Interviewer: How does an antibody grip a surface that mixes long, charged side chains with small nonpolar patches and exposed backbone? That is the problem posed by this site on a bacterial HicA family toxin, from a type II toxin-antitoxin system.

The target is: MPWCESSPVARGKLRVLSGQEVCLILERHGFRRLRQRGSHIVMQGVSPAGKTTTVPVPNHKELRTGTLLSIIRQSGVPRSEFEERPRRVEYRGEVPLRR

The starting antibody Fv is: VH: QVQLVQSGAEVQKPGASVKVSCKASGYTFTYNFINWVRQATGQGLEWMGWMRIDYGPTGYAQKFQGRVTLTRNTSISTAYMELTSLRSEDTAVYYCATYDLKNKESGYVFAYWGQGTLVTVSS VL: DIQLTQSPSSLSASVGDSVTITCRASQGIDDALAWYQQRPGKVPEVLIYAADKLQSGVPSRFSGSGSGTDFTLTISSLQPEDVATYYCQKYGPTSSTFGQGTRLEIK

The predicted pose of the binder on its target:
């Protein structure tokens, strides 16, 4: 069966992220801040294979989903890094916590 | 806190090879890069190449392409620079350097330097 | 390949003077430029990054300016400990270049 975007294992809901938070994620994946140009933080990185990539990140409090998807595509960082973690069930009283 | 400690001075003959080590401490080695820079006596700084430590990709200044090889052993937080086919003009102090993981705005600036390793190439 | 040319190659000035060192890139590098100080017998230390941002712990008498191709390091109110060679650097993830250096002496 060919891979498709509707696979429930491979896709979660994207987080609501600021430009600064996106930069932190990119920094864990070989990107560093090169400079800020106007309202954008210019991130530049070296992939695991050694390829240089430059990604402008808007320095906004909240990035639109389309902007975030563009950054994911340009950076090559796995989408899972930008997804909400699965919600955990919390117990109260004598019901055990699941973690 | 961040410290890069290099191996001791080397004396080599022309045509030989040298391998300089750089042991890192005070930061997560695999989160960073190591760069190598050399300086002949009384001369300027000359960048040689970079390595991204986690996956190991490297790049070299054109002048050194084919003669320099960068490697690392992540289990002991150590990077290595090997220079082959040595000539007298390779006599220099060789430095390793790394980025500041805490100051993200400093980008790719060489914030921390090893103490240097003198390599002397003489007949 | 990007080349950096510093001016002057050397200079001599008195304690309390203000001096300026320039760095010219052969092509535009935006603000991806750092300045380093190397005191005699010591390893290089960063002073300025991103053309004009002062590294933590560096005295405020050091300042940087410029973007694109023309960059300046200014040292105001020179002190005896400022005797050093100063280097500009274009930095990036896959390449780096140093200027040839500027030797500063105190007379």
């Amino acid at each position: 069966m060919p891979w498709c975007e509707s696979s429930p294992v491979a896709r979660g809901k994207l987080r609501v992220l600021s430009g600064q938070e996106v930069c932190l994620i990119l920094e864990r994946h070989g990107f560093r801040r090169l400079r800020q140009r106007g309202s954008h933080i210019v991130m530049q990185g070296v992939s695991p294979a050694g390829k240089t990539t430059t990604v402008p990140v808007p320095n906004h409090k909240e990035l639109r989903t389309g902007t975030l998807l563009s950054i994911i595509r340009q950076s090559g960082v796995p989408r899972s890094e930008f997804e909400e973690r699965p919600r955990r069930v919390e117990y109260r009283g004598e019901v055990p916590l699941r973690r | 806190q961040v410290q890069l400690v290099q191996s001791g001075a080397e004396v080599q003959k022309p045509g030989a090879s040298v391998k300089v080590s750089c042991k890192a401490s005070g930061y997560t080695f695999t989160y960073n890069f190591i760069n190598w820079v050399r300086q002949a006596t009384g001369q300027g700084l000359e960048w040689m190449g970079w390595m991204r430590i986690d996956y190991g990709p490297t790049g070299y200044a054109q002048k050194f392409q084919g003669r320099v090889t960068l490697t690392r052993n992540t289990s002991i937080s150590t990077a290595y620079m090997e220079l082959t086919s040595l000539r007298s003009e390779d006599t220099a102090v060789y430095y390793c350097a790394t980025y500041d993981l805490k100051n993200k705005e400093s980008g790719y600036v060489f914030a921390y330097w090893g103490q240097g390793t003198l390599v002397t190439v003489s007949s | 390949d990007i080349q950096l040319t510093q001016s002057p190659s050397s200079l001599s000035a008195s304690v309390g003077d203000s001096v300026t060192i320039t760095c010219r890139a052969s092509q535009g590098i935006d603000d991806a430029l750092a300045w380093y100080q190397q005191r005699p017998g010591k390893v290089p230390e960063v002073l300025i990054y991103a053309a004009d941002k002062l590294q933590s712990g560096v005295p405020s008498r050091f300042s940087g300016s410029g973007s694109g191709t023309d960059f300046t390091l200014t040292i105001s109110s020179l002190q005896p400990e400022d005797v050093a060679t100063y280097y500009c650097q274009k930095y990036g993830p896959t390449s780096s270049t140093f200027g040839q250096g500027t030797r500063l002496e105190i007379k």

Designer: The site spans a helix, strands and loops, so the binder has to match both charge and shape. All structures and binding effects here are predicted from models, not measured. Numbering runs sequentially along each chain, and the template means the best design so far.

Interviewer: What would you expect from light-chain D30L?

Designer: Weaker binding, likely. This CDR-L1 aspartate lies against the target's R35 and forms salt bridges with R35 and R37. Leucine has no charge to offer them, which may be why the mutant has no reliable pose.

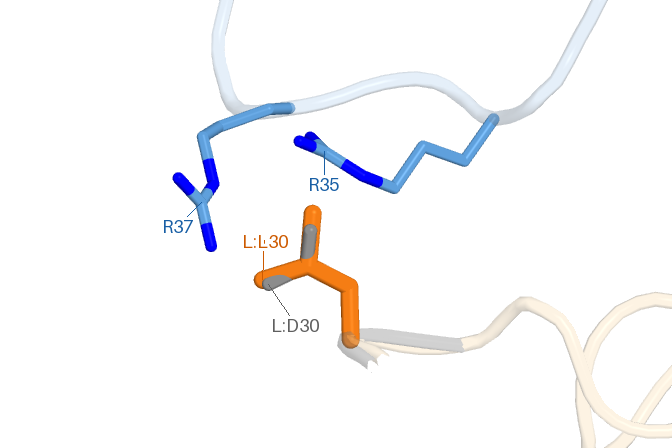
Light-chain D30L is overlaid on the template pose near target R35 and R37, with the old side chain gray, the new one orange and target residues blue. Only one of the repeated predictions is pictured each time, with dashes for its possible hydrogen bonds; the discussion ignores those that don't recur across predictions.

Interviewer: Is the mutant with heavy-chain R52Y and K104T a weaker or stronger partner?

Designer: Weaker, the models suggest. In the template, heavy-chain R52 in CDR-H2 hydrogen-bonds to the backbone of target V46, and K104 in CDR-H3 makes a salt bridge with target E27. Both positive charges go at once and the placement becomes uncertain, so this mutant cannot apportion the blame.

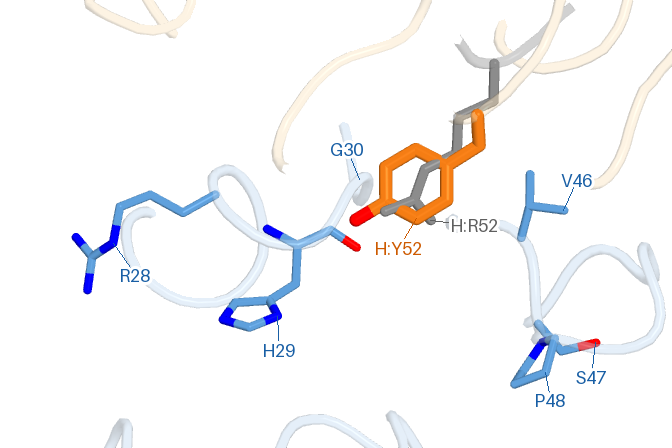
Heavy-chain R52Y is shown near target H29, G30, V46 and P48.

Interviewer: Does heavy-chain R52Y alone weaken the interaction?

Designer: Yes, it is predicted to, again without a dependable pose. Arginine's flexible reach and hydrogen-bond donors suit exposed backbone at target V46, and a rigid phenol probably cannot reproduce that geometry. This change is costly by itself, while the effect of heavy-chain K104T stays unresolved.

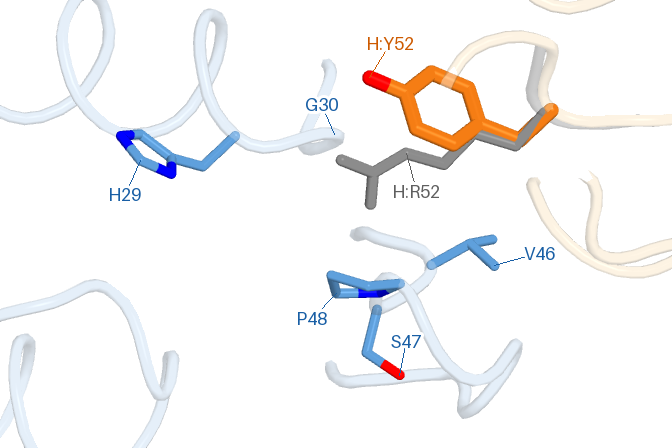
Heavy-chain R52Y is overlaid on the template pose near target G30, V46 and P48.

Interviewer: Does heavy-chain F33Y outperform the template?

Designer: No, it underperforms in the prediction. The CDR-H1 phenylalanine rests against target V46. Tyrosine keeps the ring but adds a hydroxyl, and the model no longer settles on a binding mode. Perhaps there is no room for the extra length.

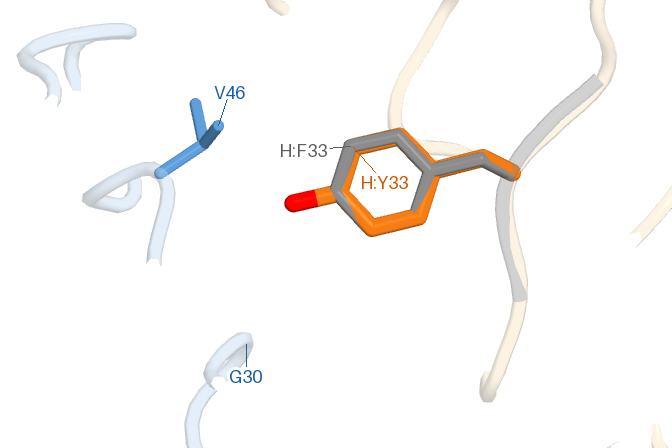
Heavy-chain F33Y is overlaid on the template pose beside target G30 and V46.

Interviewer: Explain whether light-chain D30N gains or loses affinity.

Designer: It loses predicted affinity, and its pose is uncertain. Asparagine is nearly the shape of aspartate but cannot form salt bridges with target R35 and R37. Taken with the leucine result, that suggests the charge matters and polarity alone is insufficient.

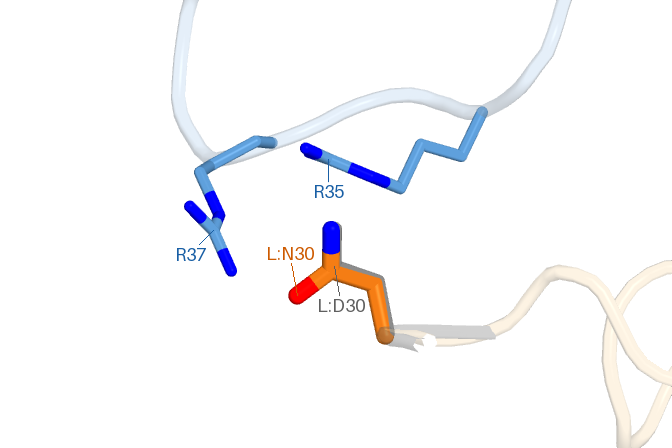
Light-chain D30N is overlaid on the template pose near target R35 and R37.

Interviewer: I need a binder at least as good as the template. Does heavy-chain N103R with G107M clear that bar?

Designer: No, it is expected to fall short. Both sit in CDR-H3, where N103 only grazes target R32 and G107 makes a backbone hydrogen bond with it. The mutant has no trustworthy pose. A new positive charge near that arginine could be unwelcome, as could bulk in place of glycine, but the effects are not separated.

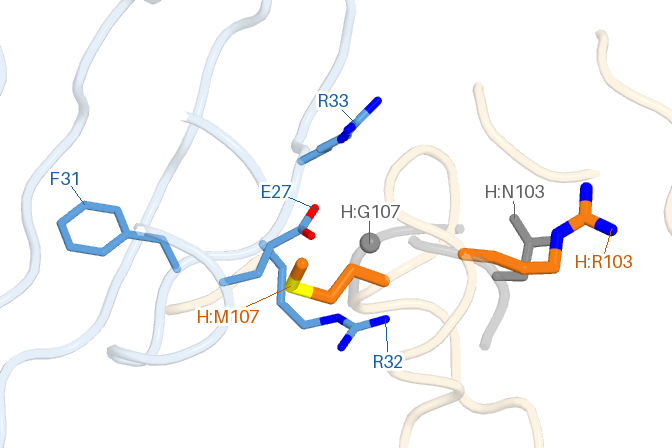
Heavy-chain N103R and G107M are overlaid on the template pose near target E27, F31, R32 and R33.

Interviewer: What would you expect from heavy-chain P57K together with G107A?

Designer: Probably weaker binding, according to the model. Heavy-chain P57 in CDR-H2 touches target G50, while G107 provides that backbone bond to target R32. Lysine replaces a compact ring with a long charged chain, and alanine restricts the backbone more than glycine does. Either might explain why no clear pose emerges.

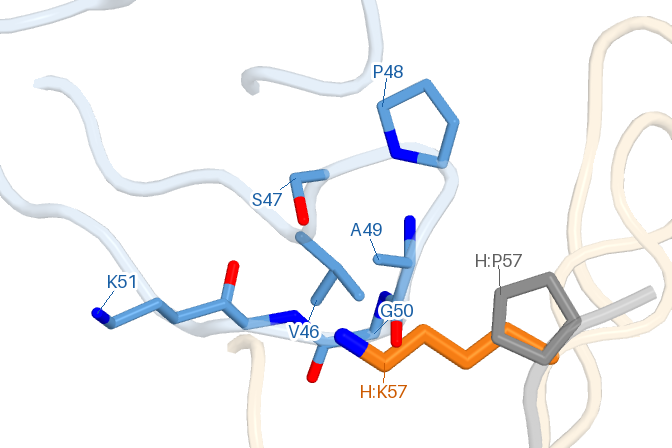
Heavy-chain P57K is overlaid on the template pose near target P48, A49, G50 and K51.

Interviewer: Is light-chain D31L a weaker or stronger partner?

Designer: Stronger, it appears from the prediction. This CDR-L1 aspartate only brushes target L34 and R35, and the leucine makes no lasting contact with the target, so the contacts do not explain the gain. The change is carried forward into the template.

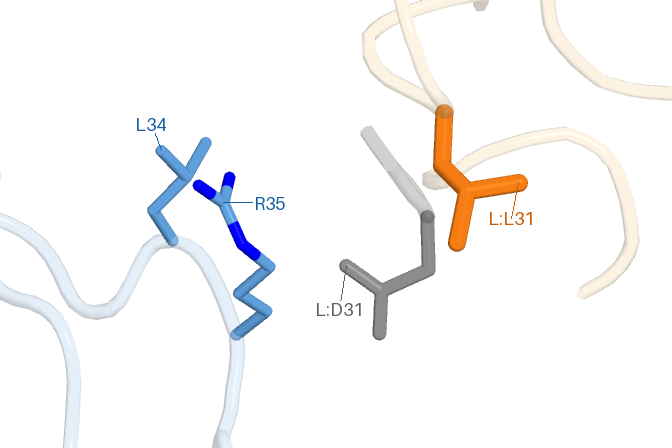
Light-chain D31L is shown near target L34 and R35.

Interviewer: Does heavy-chain Y31G weaken the interaction?

Designer: Yes, the predicted weakening is large. In the current template, this CDR-H1 tyrosine lies against R28 in the target's helix. An aromatic ring offers arginine a broad surface, and glycine removes it entirely while loosening the loop. The mutant cannot be placed with any certainty.

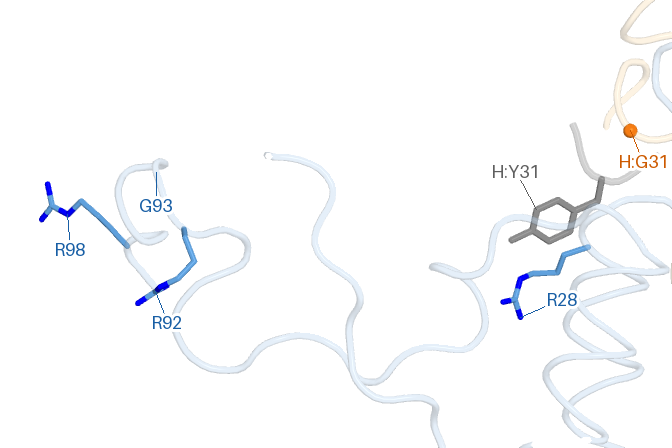
Heavy-chain Y31G is shown with target R28, R92, G93 and R98.

Interviewer: Does light-chain D30I outperform the template?

Designer: No, it is predicted to do far worse, with no settled pose. The aspartate still pairs with target R35 in this template, and isoleucine cannot. Leucine, asparagine and isoleucine differ in shape and polarity, yet all lose ground, which points to the missing negative charge.

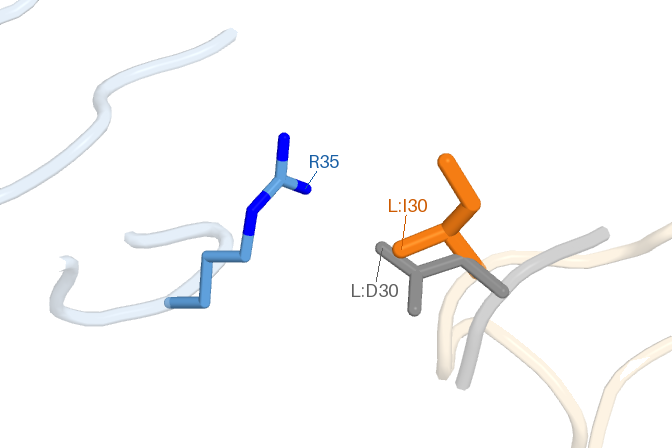
Light-chain D30I is overlaid on the template pose beside target R35.

Interviewer: Does heavy-chain G107F gain or lose affinity, and why?

Designer: It loses computed affinity, and the binding mode becomes unclear. The glycine bonds to target R32 through backbone, so a large ring may crowd that approach or distort the loop. This isolates a cost at the position, consistent with the paired mutants carrying methionine or alanine there.

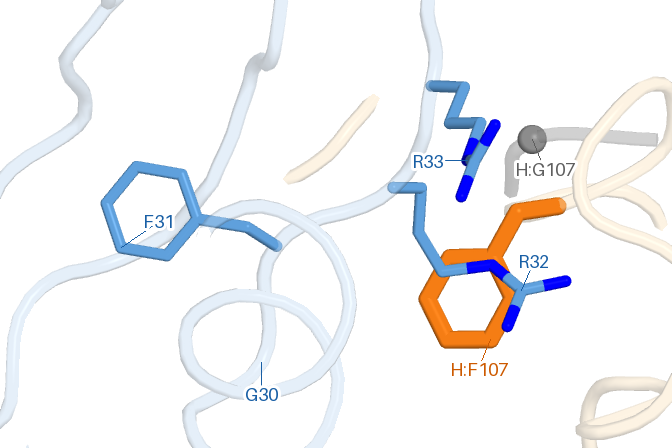
Heavy-chain G107F is overlaid on the template pose near target G30, F31, R32 and R33.

Interviewer: Is heavy-chain Y31F at least as good as the template?

Designer: No, it falls far short in the prediction, and its pose is unreliable. Phenylalanine keeps the ring that meets target R28, so a ring alone is apparently insufficient. Both this and glycine lack the hydroxyl, suggesting that it matters, although the template's packing contact does not reveal how.

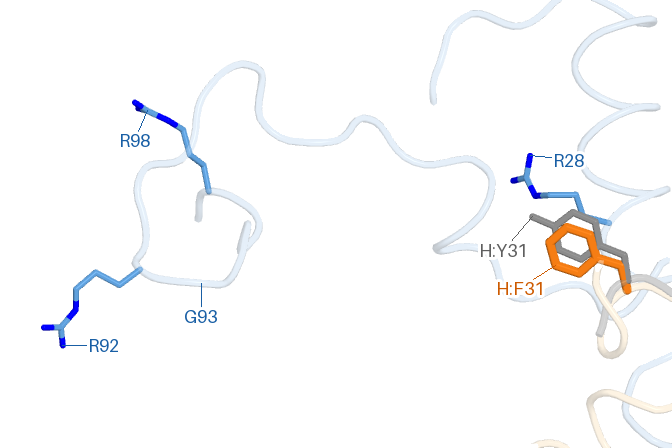
Heavy-chain Y31F is shown with target R28, R92, G93 and R98.

Interviewer: What would you expect from heavy-chain F33H?

Designer: Roughly unchanged binding is predicted. Phenylalanine touches target G30 and V46 in this template, and histidine keeps the V46 contact. Since a smaller polar ring is tolerated and tyrosine is not, size may matter more than polarity here. The template keeps phenylalanine.

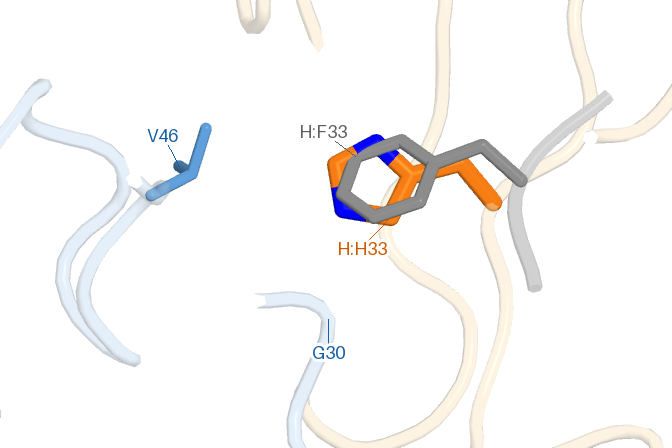
Heavy-chain F33H is shown beside target G30 and V46.

Interviewer: Is light-chain P93G a weaker or stronger partner?

Designer: Much weaker, by the model's account. The CDR-L3 proline sits against target Q44. Glycine removes that surface and swaps a constrained backbone for a very flexible one. Either loss could explain why the mutant finds no convincing pose.

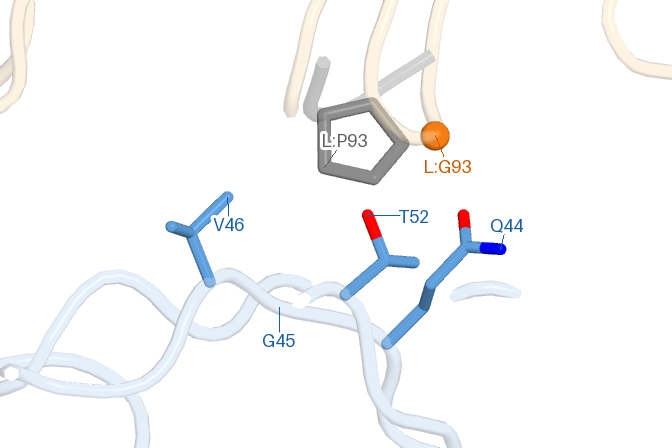
Light-chain P93G is overlaid on the template pose near target Q44, G45, V46 and T52.

Interviewer: Does heavy-chain P57T combined with light-chain T94I weaken the interaction?

Designer: No, the modeled interaction tightens. Heavy-chain P57 touches target G50, whereas threonine lies against target P48 and hydrogen-bonds to its backbone. In CDR-L3, light-chain T94 hydrogen-bonds to target T52, and isoleucine trades that bond for nonpolar contact with target V46 and T52. Both are plausible contributions, but neither change is isolated, and they join the template together.

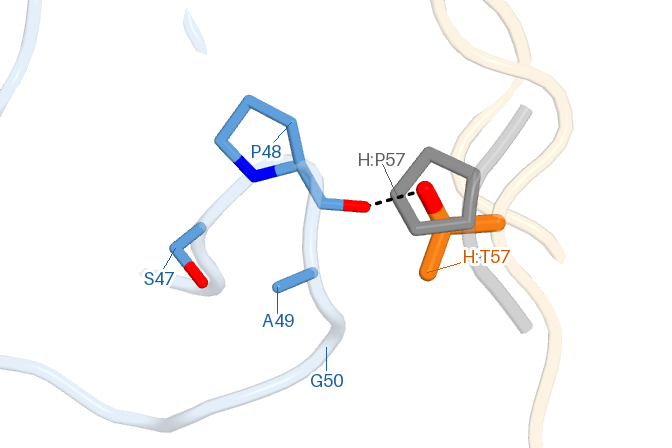
Heavy-chain P57T is shown near target S47, P48, A49 and G50.

Interviewer: Does heavy-chain Y55V outperform the template?

Designer: Yes, it is predicted to. Tyrosine and valine both meet target P48 from CDR-H2, so that contact needs no large ring. Heavy-chain R52 also gains a contact with target G30, suggesting that the smaller side chain lets the loop seat better. Valine is carried forward.

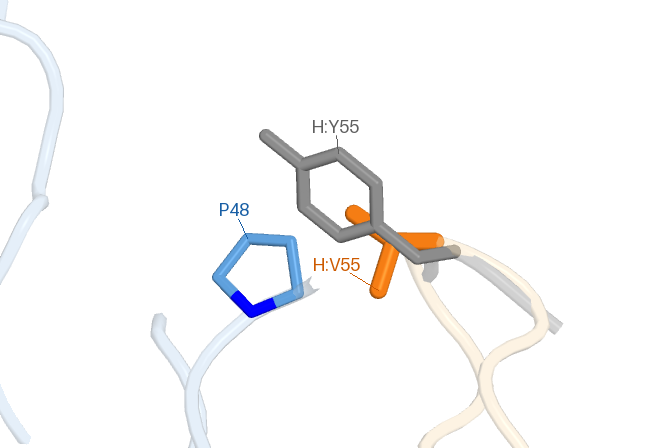
Heavy-chain Y55V is shown beside target P48.

Interviewer: Explain whether heavy-chain Y108W gains or loses affinity.

Designer: It gains predicted affinity. The CDR-H3 tyrosine lies against target R32 and hydrogen-bonds to the backbone of target Q44. Tryptophan spreads across R32, Q44 and G45 and still hydrogen-bonds to Q44, while light-chain P93 picks up contact with target V46. The broader ring probably fills the space better while retaining a donor, and it enters the template.

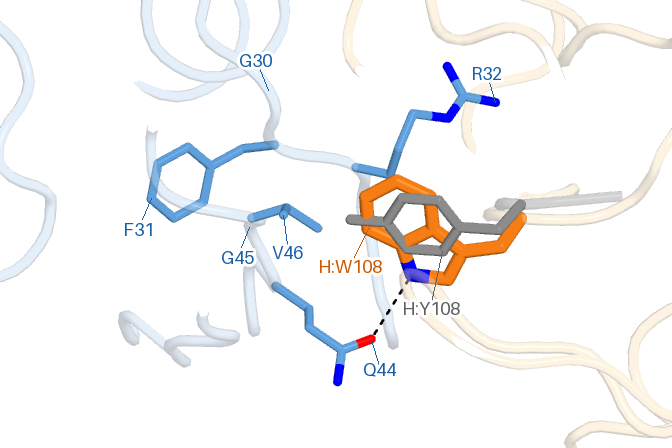
Heavy-chain Y108W is shown near target R32, Q44, G45 and V46.

Interviewer: Which design is best overall?

Designer: The one carrying heavy-chain Y55V, P57T and Y108W with light-chain D31L and T94I. Its predicted binding is far better than the starting design's, and its interface is modeled with confidence.

Its sequence is: VH: QVQLVQSGAEVQKPGASVKVSCKASGYTFTYNFINWVRQATGQGLEWMGWMRIDVGTTGYAQKFQGRVTLTRNTSISTAYMELTSLRSEDTAVYYCATYDLKNKESGWVFAYWGQGTLVTVSS VL: DIQLTQSPSSLSASVGDSVTITCRASQGIDLALAWYQQRPGKVPEVLIYAADKLQSGVPSRFSGSGSGTDFTLTISSLQPEDVATYYCQKYGPISSTFGQGTRLEIK

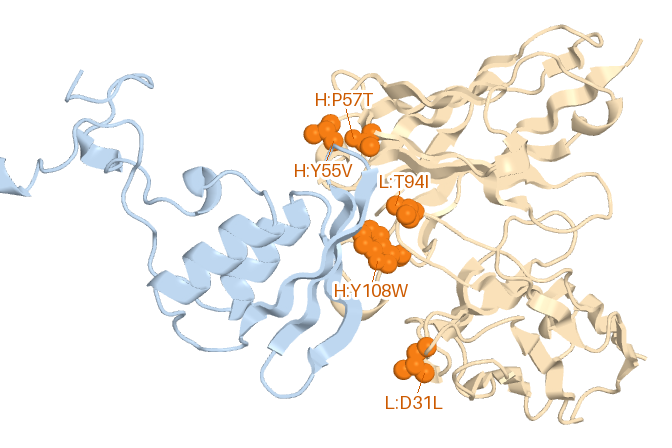
The final complex shows the target in pale blue and the binder in pale orange, with side chains that differ from the start as orange spheres.

Interviewer: So what does this target want from a binder?

Designer: The predictions favor close nonpolar packing around target V46, supplied by heavy-chain F33 and W50 and light-chain P93 and I94. At target P48 they favor compact heavy-chain V55 and a hydrogen bond from T57, though the benefit of T57 is only seen alongside light-chain I94. Heavy-chain R52 reaches the backbone of target H29 and V46.

Target R32 anchors CDR-H3 through hydrogen bonds with heavy-chain D100, N103, S106 and G107, with the broad ring of W108 alongside. At the edges, the models favor heavy-chain Y31 against target R28, and retain the salt bridge from heavy-chain K104 to target E27. They also favor a negative charge at light-chain 30, although its salt bridge is not among the final design's contacts.

The changes they disfavor are neutralizing light-chain D30, loosening light-chain P93 to glycine, and, in the heavy chain, removing the Y31 hydroxyl, putting tyrosine at 33 or 52, or adding bulk at G107.